# Nanobody substitutions against phosphoribosylglycinamide formyltransferase

The target, phosphoribosylglycinamide formyltransferase from Bacillota: MAKKRIVVFASGRGSNAEALYKATKDGAINGEFVGAVCDKPDAPFVLTAKSWNIPVIVADRGSFATQADFEAYITERIAPLRADLICLAGFMRILSGRFIKPYENRIINIHPALLPSFKGLHGQKQAFDAGVKIAGCTVHFVVPDMDAGPIIVQDTVPVLEEDTADTLAARILTKEHPAYIKAVSLFCDDKLEVAGNKVRIKA

The starting nanobody: QLQLVESGGGLVQAGGSLRLSCTASGSAYLMGWFRQGPGKEREFVASINVRSGRTYYVDSVKGRFTISRDNAKNTLYLQMNSLKSEDTAVYYCAADKNPYSLVVDHWGKGTRVTVSS

Modelled complex:
Amino acid sequence: MAKKRIVVFASGRGSNAEALYKATKDGAINGEFVGAVCDKPDAPFVLTAKSWNIPVIVADRGSFATQADFEAYITERIAPLRADLICLAGFMRILSGRFIKPYENRIINIHPALLPSFKGLHGQKQAFDAGVKIAGCTVHFVVPDMDAGPIIVQDTVPVLEEDTADTLAARILTKEHPAYIKAVSLFCDDKLEVAGNKVRIKA
Amino acid sequence: QLQLVESGGGLVQAGGSLRLSCTASGSAYLMGWFRQGPGKEREFVASINVRSGRTYYVDSVKGRFTISRDNAKNTLYLQMNSLKSEDTAVYYCAADKNPYSLVVDHWGKGTRVTVSS
Repeated sequence: MAKKRIVVFASGRGSNAEALYKATKDGAINGEFVGAVCDKPDAPFVLTAKSWNIPVIVADRGSFATQADFEAYITERIAPLRADLICLAGFMRILSGRFIKPYENRIINIHPALLPSFKGLHGQKQAFDAGVKIAGCTVHFVVPDMDAGPIIVQDTVPVLEEDTADTLAARILTKEHPAYIKAVSLFCDDKLEVAGNKVRIKA
Repeated sequence: QLQLVESGGGLVQAGGSLRLSCTASGSAYLMGWFRQGPGKEREFVASINVRSGRTYYVDSVKGRFTISRDNAKNTLYLQMNSLKSEDTAVYYCAADKNPYSLVVDHWGKGTRVTVSS
């Protein structure tokens, strides 16, 4: 079977990106990484991604006059890679509708909260501060509205009496890697069918 | 051409310490340590931005490993404390002279670390 071509985006360490990469190598994901994008030149992800012997595009947002110029730079450099899927793995920039439109239903993100609740930055801290008893993570397709795309996979953790925001975030992270691997595996196996705002997982 | 030479590997008991060194023939922008355990893919361990000194670590080594650099000697260090059997691997020094290049330009040949229980 032809493997799906994956480009991964990250801004920092990229721990979810590493988990996905390892899953492509051990066969849990029927796909291959064909490129990486990082918006921080000094992020450890740059060195990690280059160690995978794939093209790494570094695009420092501060070097561009506009968001449009920033996105055009990325678009031009990933286009030859012919990505079937873009995975956002701790990528801290909001992508515009112009960027997303050519990749409709082909950009996936993981958010460390149970969407549609706690959108935006620090979803784990928002959940903790709100006093929820159940938290978790969401893997979803990306649409122009932030954290609003069709949901592929969710997983939950309990919020414990002695939790801090940090201990809750750590517990959520234990579910993020497997959830992201599951969602990307389903995509690469052509098991996902998007209908409106919902995703059906095919048999 | 930037050349990287690792040293300092060896056999150590669990709970022990080792310091790895990597001497570079020239300057780099970002330097780091990777490791490859038996039957596993090479994985990121730690990195340092040469100019700013900012460091990053994989979670499994935080608090146990310290990356540092001696600019005068062009030498990268990895101080490894409280070693565990899971740390057994070949450790590679890597350097990137230009973050905007497509691949990591330079790798060492590696130094073997074996942690016995």

The site centres on a target helix carrying P44, L47, T48, K50 and S51, with P41 and D42 in the preceding loop and V58 on a nearby strand. The nanobody meets it with both framework residues and CDR loops. Numbering is sequential along each chain rather than by an antibody scheme.

Structures and binding effects alike are computed, not measured, and may be mistaken. Each design is made from the best one so far, the baseline, and compared with it.

## CDR1 and the middle of CDR3

The first design, Y29W/P99Q, is far less likely to bind than the start, by the model. In the baseline, binder Y29 lies against target P41 and D42, while binder P99 touches P41 and makes a backbone hydrogen bond to target K50. The variant cannot be placed reliably on the target. Either the larger ring or the loss of proline could be responsible.

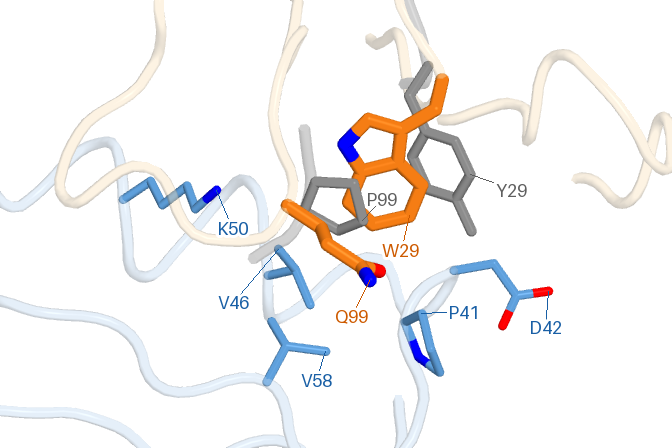
Y29W/P99Q near target P41, D42 and K50, with old side chains in gray, new ones in orange and target residues in blue. Dashes in these pictures mark polar contacts in a single prediction; some don't hold up in repeat predictions, and the text doesn't count them.

L102V, in CDR3, leaves the predicted likelihood of binding about the same. The leucine only grazes target K50, I54, P55 and V56, whereas valine settles against P55. That closer contact brings no evident benefit, so the start remains the baseline.

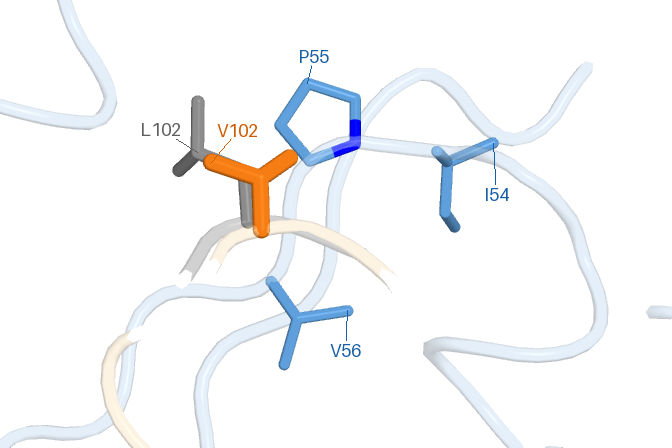
Binder L102V beside target I54, P55 and V56.

With L102F, the model again finds binding about as likely as before. The ring also rests on target P55, which suggests that extra hydrophobic bulk buys little at this edge of the site. Leucine stays.

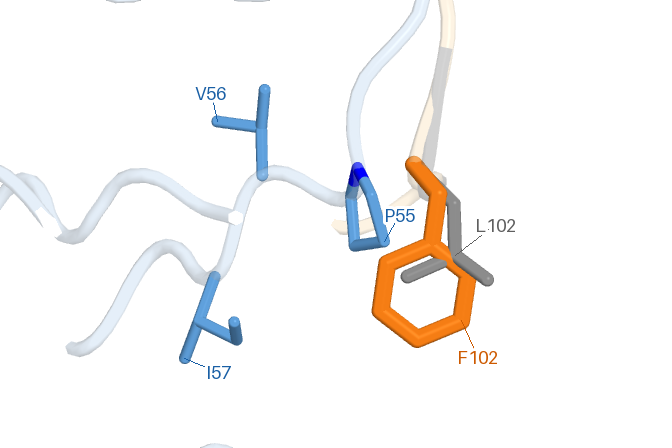
Binder L102F beside target P55, V56 and I57.

L30K/L102W makes binding far less likely in the model. Binder L30 normally leans on target L47, and the variant has no dependable bound arrangement. Putting a charge against that leucine could be costly, but so could fitting tryptophan at binder position 102, and the pair does not separate the two.

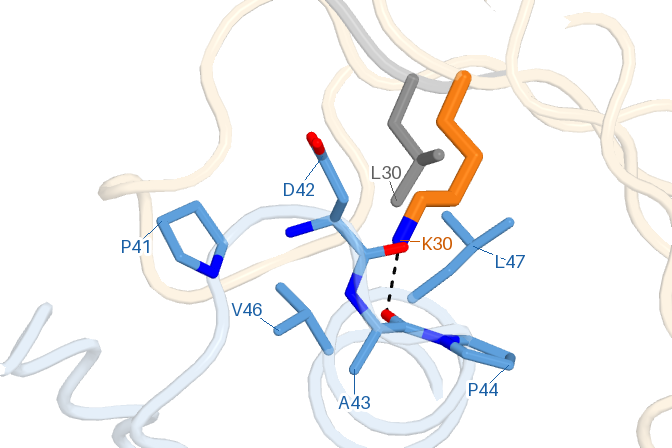
Binder L30K near target D42, P44 and L47.

P99V on its own is predicted to be far less likely to bind. Where proline met target P41 and K50, valine yields no trustworthy placement. Valine is similarly small and nonpolar but lacks the ring that restrains the backbone, so the proline may be holding CDR3 in shape.

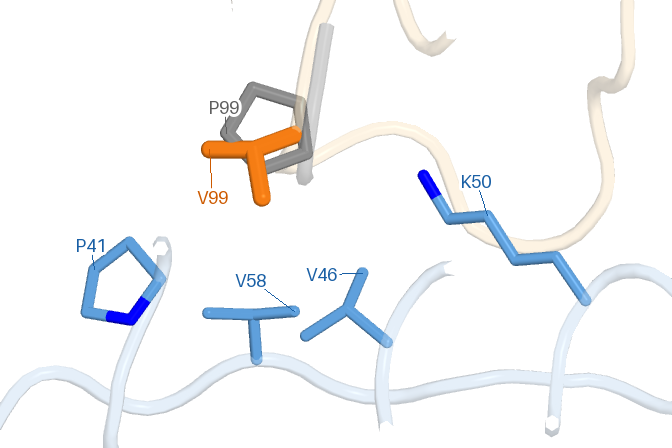
Binder P99V among target P41, V46, K50 and V58.

L102G is more likely to bind, by the model, and becomes the baseline. Of the leucine's glancing contacts, only the one with target K50 remains, and binder S101 loses its backbone hydrogen bond to that lysine. These contacts do not explain the gain. Since valine and phenylalanine made little difference, glycine may help by letting the loop turn in a way that side chains hinder.

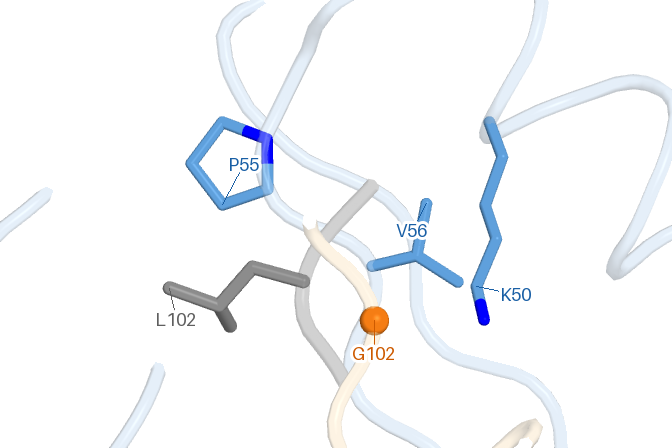
Binder L102G beside target K50, P55 and V56.

## Around target P41, D42 and P44

The CDR2 substitution N49L is about as likely to bind as the new baseline, according to the model. Asparagine only brushes target D42, and leucine sits against it more fully. A hydrocarbon offers a carboxylate no polar partner, which may be why nothing is gained, and asparagine is retained.

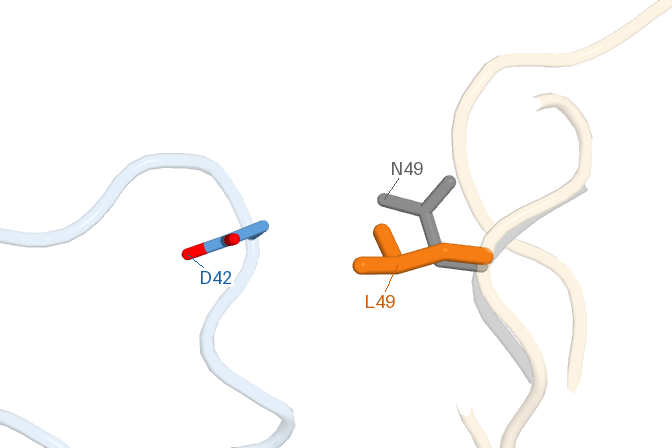
Binder N49L next to target D42.

Y29N also leaves the modelled chance of binding essentially unchanged. The tyrosine covers target P41 and D42, while asparagine scarcely reaches P41. The ring therefore looks dispensable in this background, although the substitution is not carried forward.

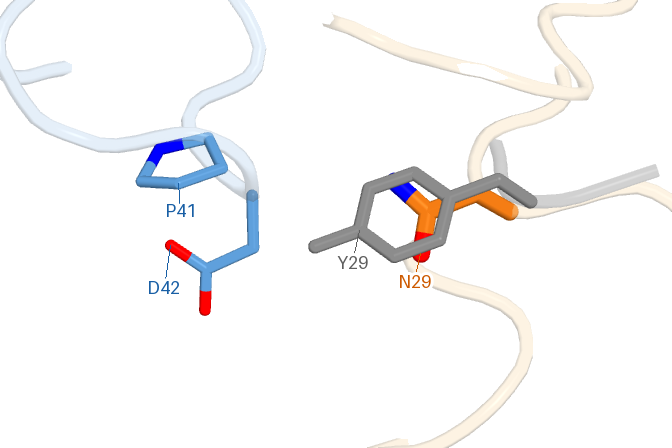
Binder Y29N next to target P41 and D42.

Y56F/V103G is predicted to be more likely to bind, and both substitutions join the baseline. Binder F56, at the edge of CDR2, rests on target P44 just as tyrosine did, and binder position 103 has no persistent target contact before or after. Elsewhere, binder L30 and N49 now press against target D42, with N49 hydrogen bonding to it. Removing the hydroxyl or loosening CDR3 may let the nanobody settle differently, but neither can be credited alone.

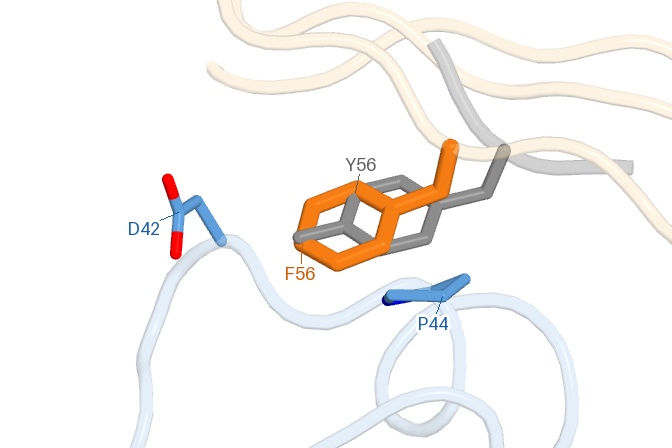
Binder Y56F beside target D42 and P44.

## Across target P41, L47 and K50

In the model, P99I is far less likely to bind. The baseline proline still touches target P41, and the isoleucine variant finds no reliable position. Even with two glycines nearby, a branched hydrophobic residue apparently cannot stand in for the ring.

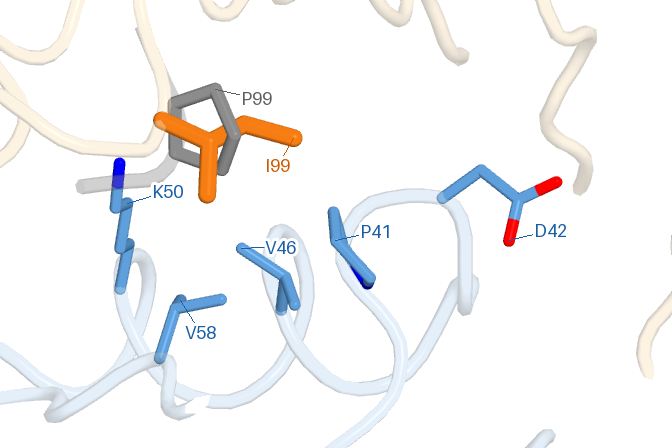
Binder P99I among target P41, V46, K50 and V58.

D96R makes predicted binding far less likely too. Binder D96, near the start of CDR3, lies against target K50 and forms a salt bridge with it. No credible complex emerges with arginine, plausibly because it brings a longer, positively charged side chain up to the lysine.

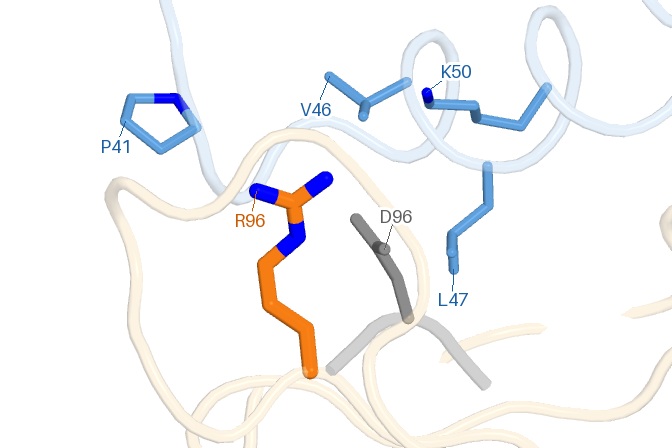
Binder D96R near target V46, L47 and K50.

L30V is more likely to bind, by the model, and is carried forward. Valine touches the same target residues as leucine, D42 and L47, so the contacts alone give no explanation. The shorter side chain may fit more comfortably while keeping a nonpolar surface against L47.

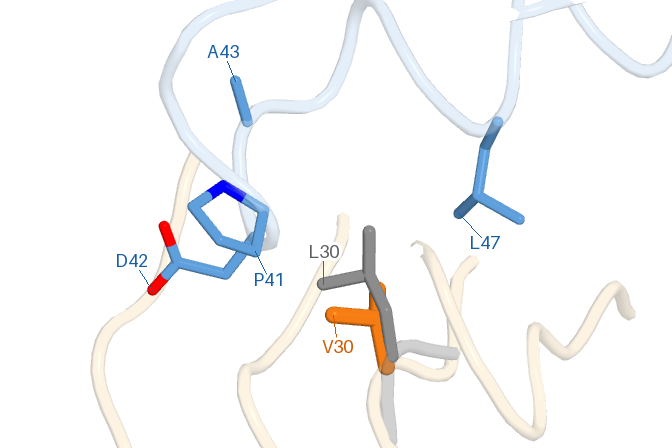
Binder L30V beside target P41, D42 and L47.

Against this baseline, the model makes D96S/Y100F far less likely to bind. Binder D96 now meets target L47 as well as K50, but serine only skims them and loses the salt bridge. Binder F100 keeps the tyrosine's contacts with target P41 and V58 and adds D60. Given D96R, the missing negative charge is the likelier cause, though loss of the tyrosine hydroxyl may contribute.

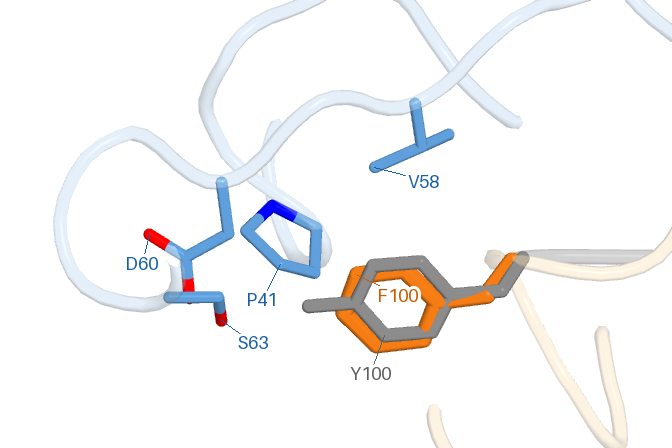
Binder Y100F beside target P41, V58 and D60.

With P99M, binding is computed to be far less likely. The proline's contact with target P41 again gives way to an uncertain placement. A flexible, unbranched side chain fares as poorly as valine and isoleucine, which points to proline's backbone geometry more than to side-chain size or branching.

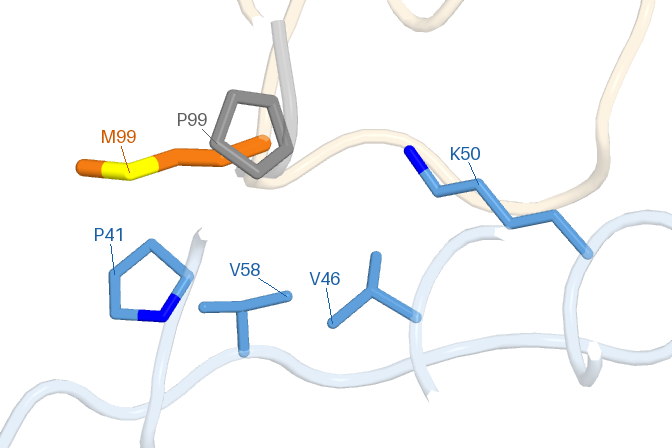
Binder P99M among target P41, V46, K50 and V58.

## CDR1, the base of CDR3 and the framework

Y29I/D105H is far less likely to bind, by the model. Binder I29 loses the tyrosine's hold on target P41 and D42. Binder D105 lay against target L47 and K50, whereas histidine keeps only K50, adding a hydrogen bond to its backbone.

Other baseline contacts disappear too: binder R54's salt bridge and F56's contact with target D42, and binder S101's backbone hydrogen bond to target K50, which had returned. Because Y29N was tolerated, removing the acid near K50 is a reasonable suspect, but isoleucine could disturb CDR1 in its own way.

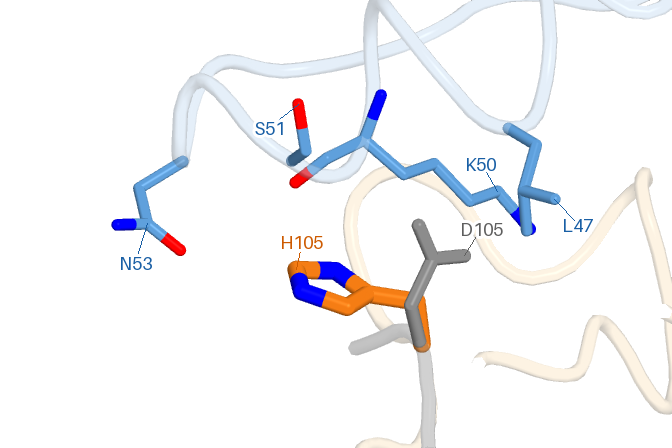
Binder D105H beside target L47, K50 and S51.

For Y29H/S47R, the model finds binding far less likely. In the baseline, binder Y29 covers target P41 and D42, and framework S47 sits just within reach of target P44 and L47. The variant has no convincing bound position. A long, charged arginine may crowd that nonpolar patch, although its effect cannot be separated from the histidine's.

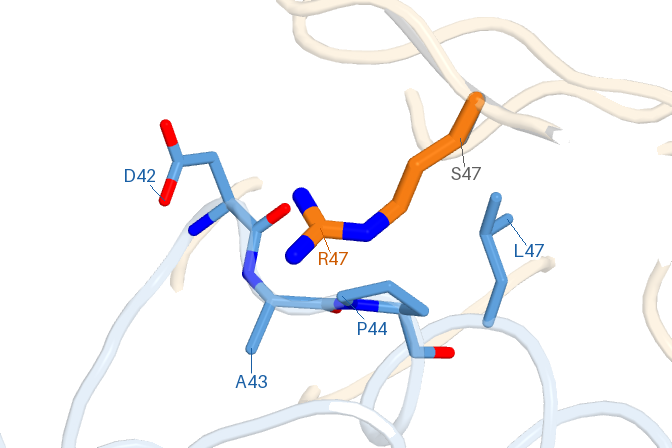
Binder S47R near target P44 and L47, with the variant laid onto the baseline's pose.

## What the target asks of a binder

The best design overall is L30V/Y56F/L102G/V103G. By the model it is far more likely to bind than the start, and its interface is predicted with confidence.

Its sequence: QLQLVESGGGLVQAGGSLRLSCTASGSAYVMGWFRQGPGKEREFVASINVRSGRTFYVDSVKGRFTISRDNAKNTLYLQMNSLKSEDTAVYYCAADKNPYSGGVDHWGKGTRVTVSS

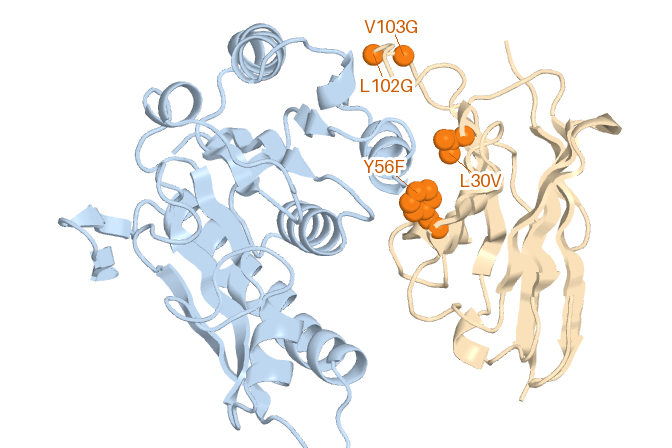
The whole final complex, with the target in pale blue, the binder in pale orange and the side chains that differ from the start as orange spheres.

The predictions favor a binder that surrounds target K50 with acidic side chains and backbone hydrogen bonds. Binder D96 supplies the salt bridge, D105 lies alongside, and N98 and S101 provide the hydrogen bonds. They also favor keeping binder P99 against target P41, with aromatic Y100 spanning P41 and V58.

Along the target helix, nonpolar partners carry the modelled interface: binder V30 and F34 on L47, binder F44 and F56 on P44, and binder W107 on S51. Target D42 takes polar partners, binder N49 and R54, although leucine is tolerated at 49, as is asparagine at 29. Glycine is preferred at binder position 102, and at 103 in combination with F56.

The predictions argue most clearly against replacing binder P99 or reversing the charge of D96. Removing the acid at 96 or 105, or placing a long, positive side chain at 30 or 47, also looks unfavorable, though that evidence comes only from paired substitutions.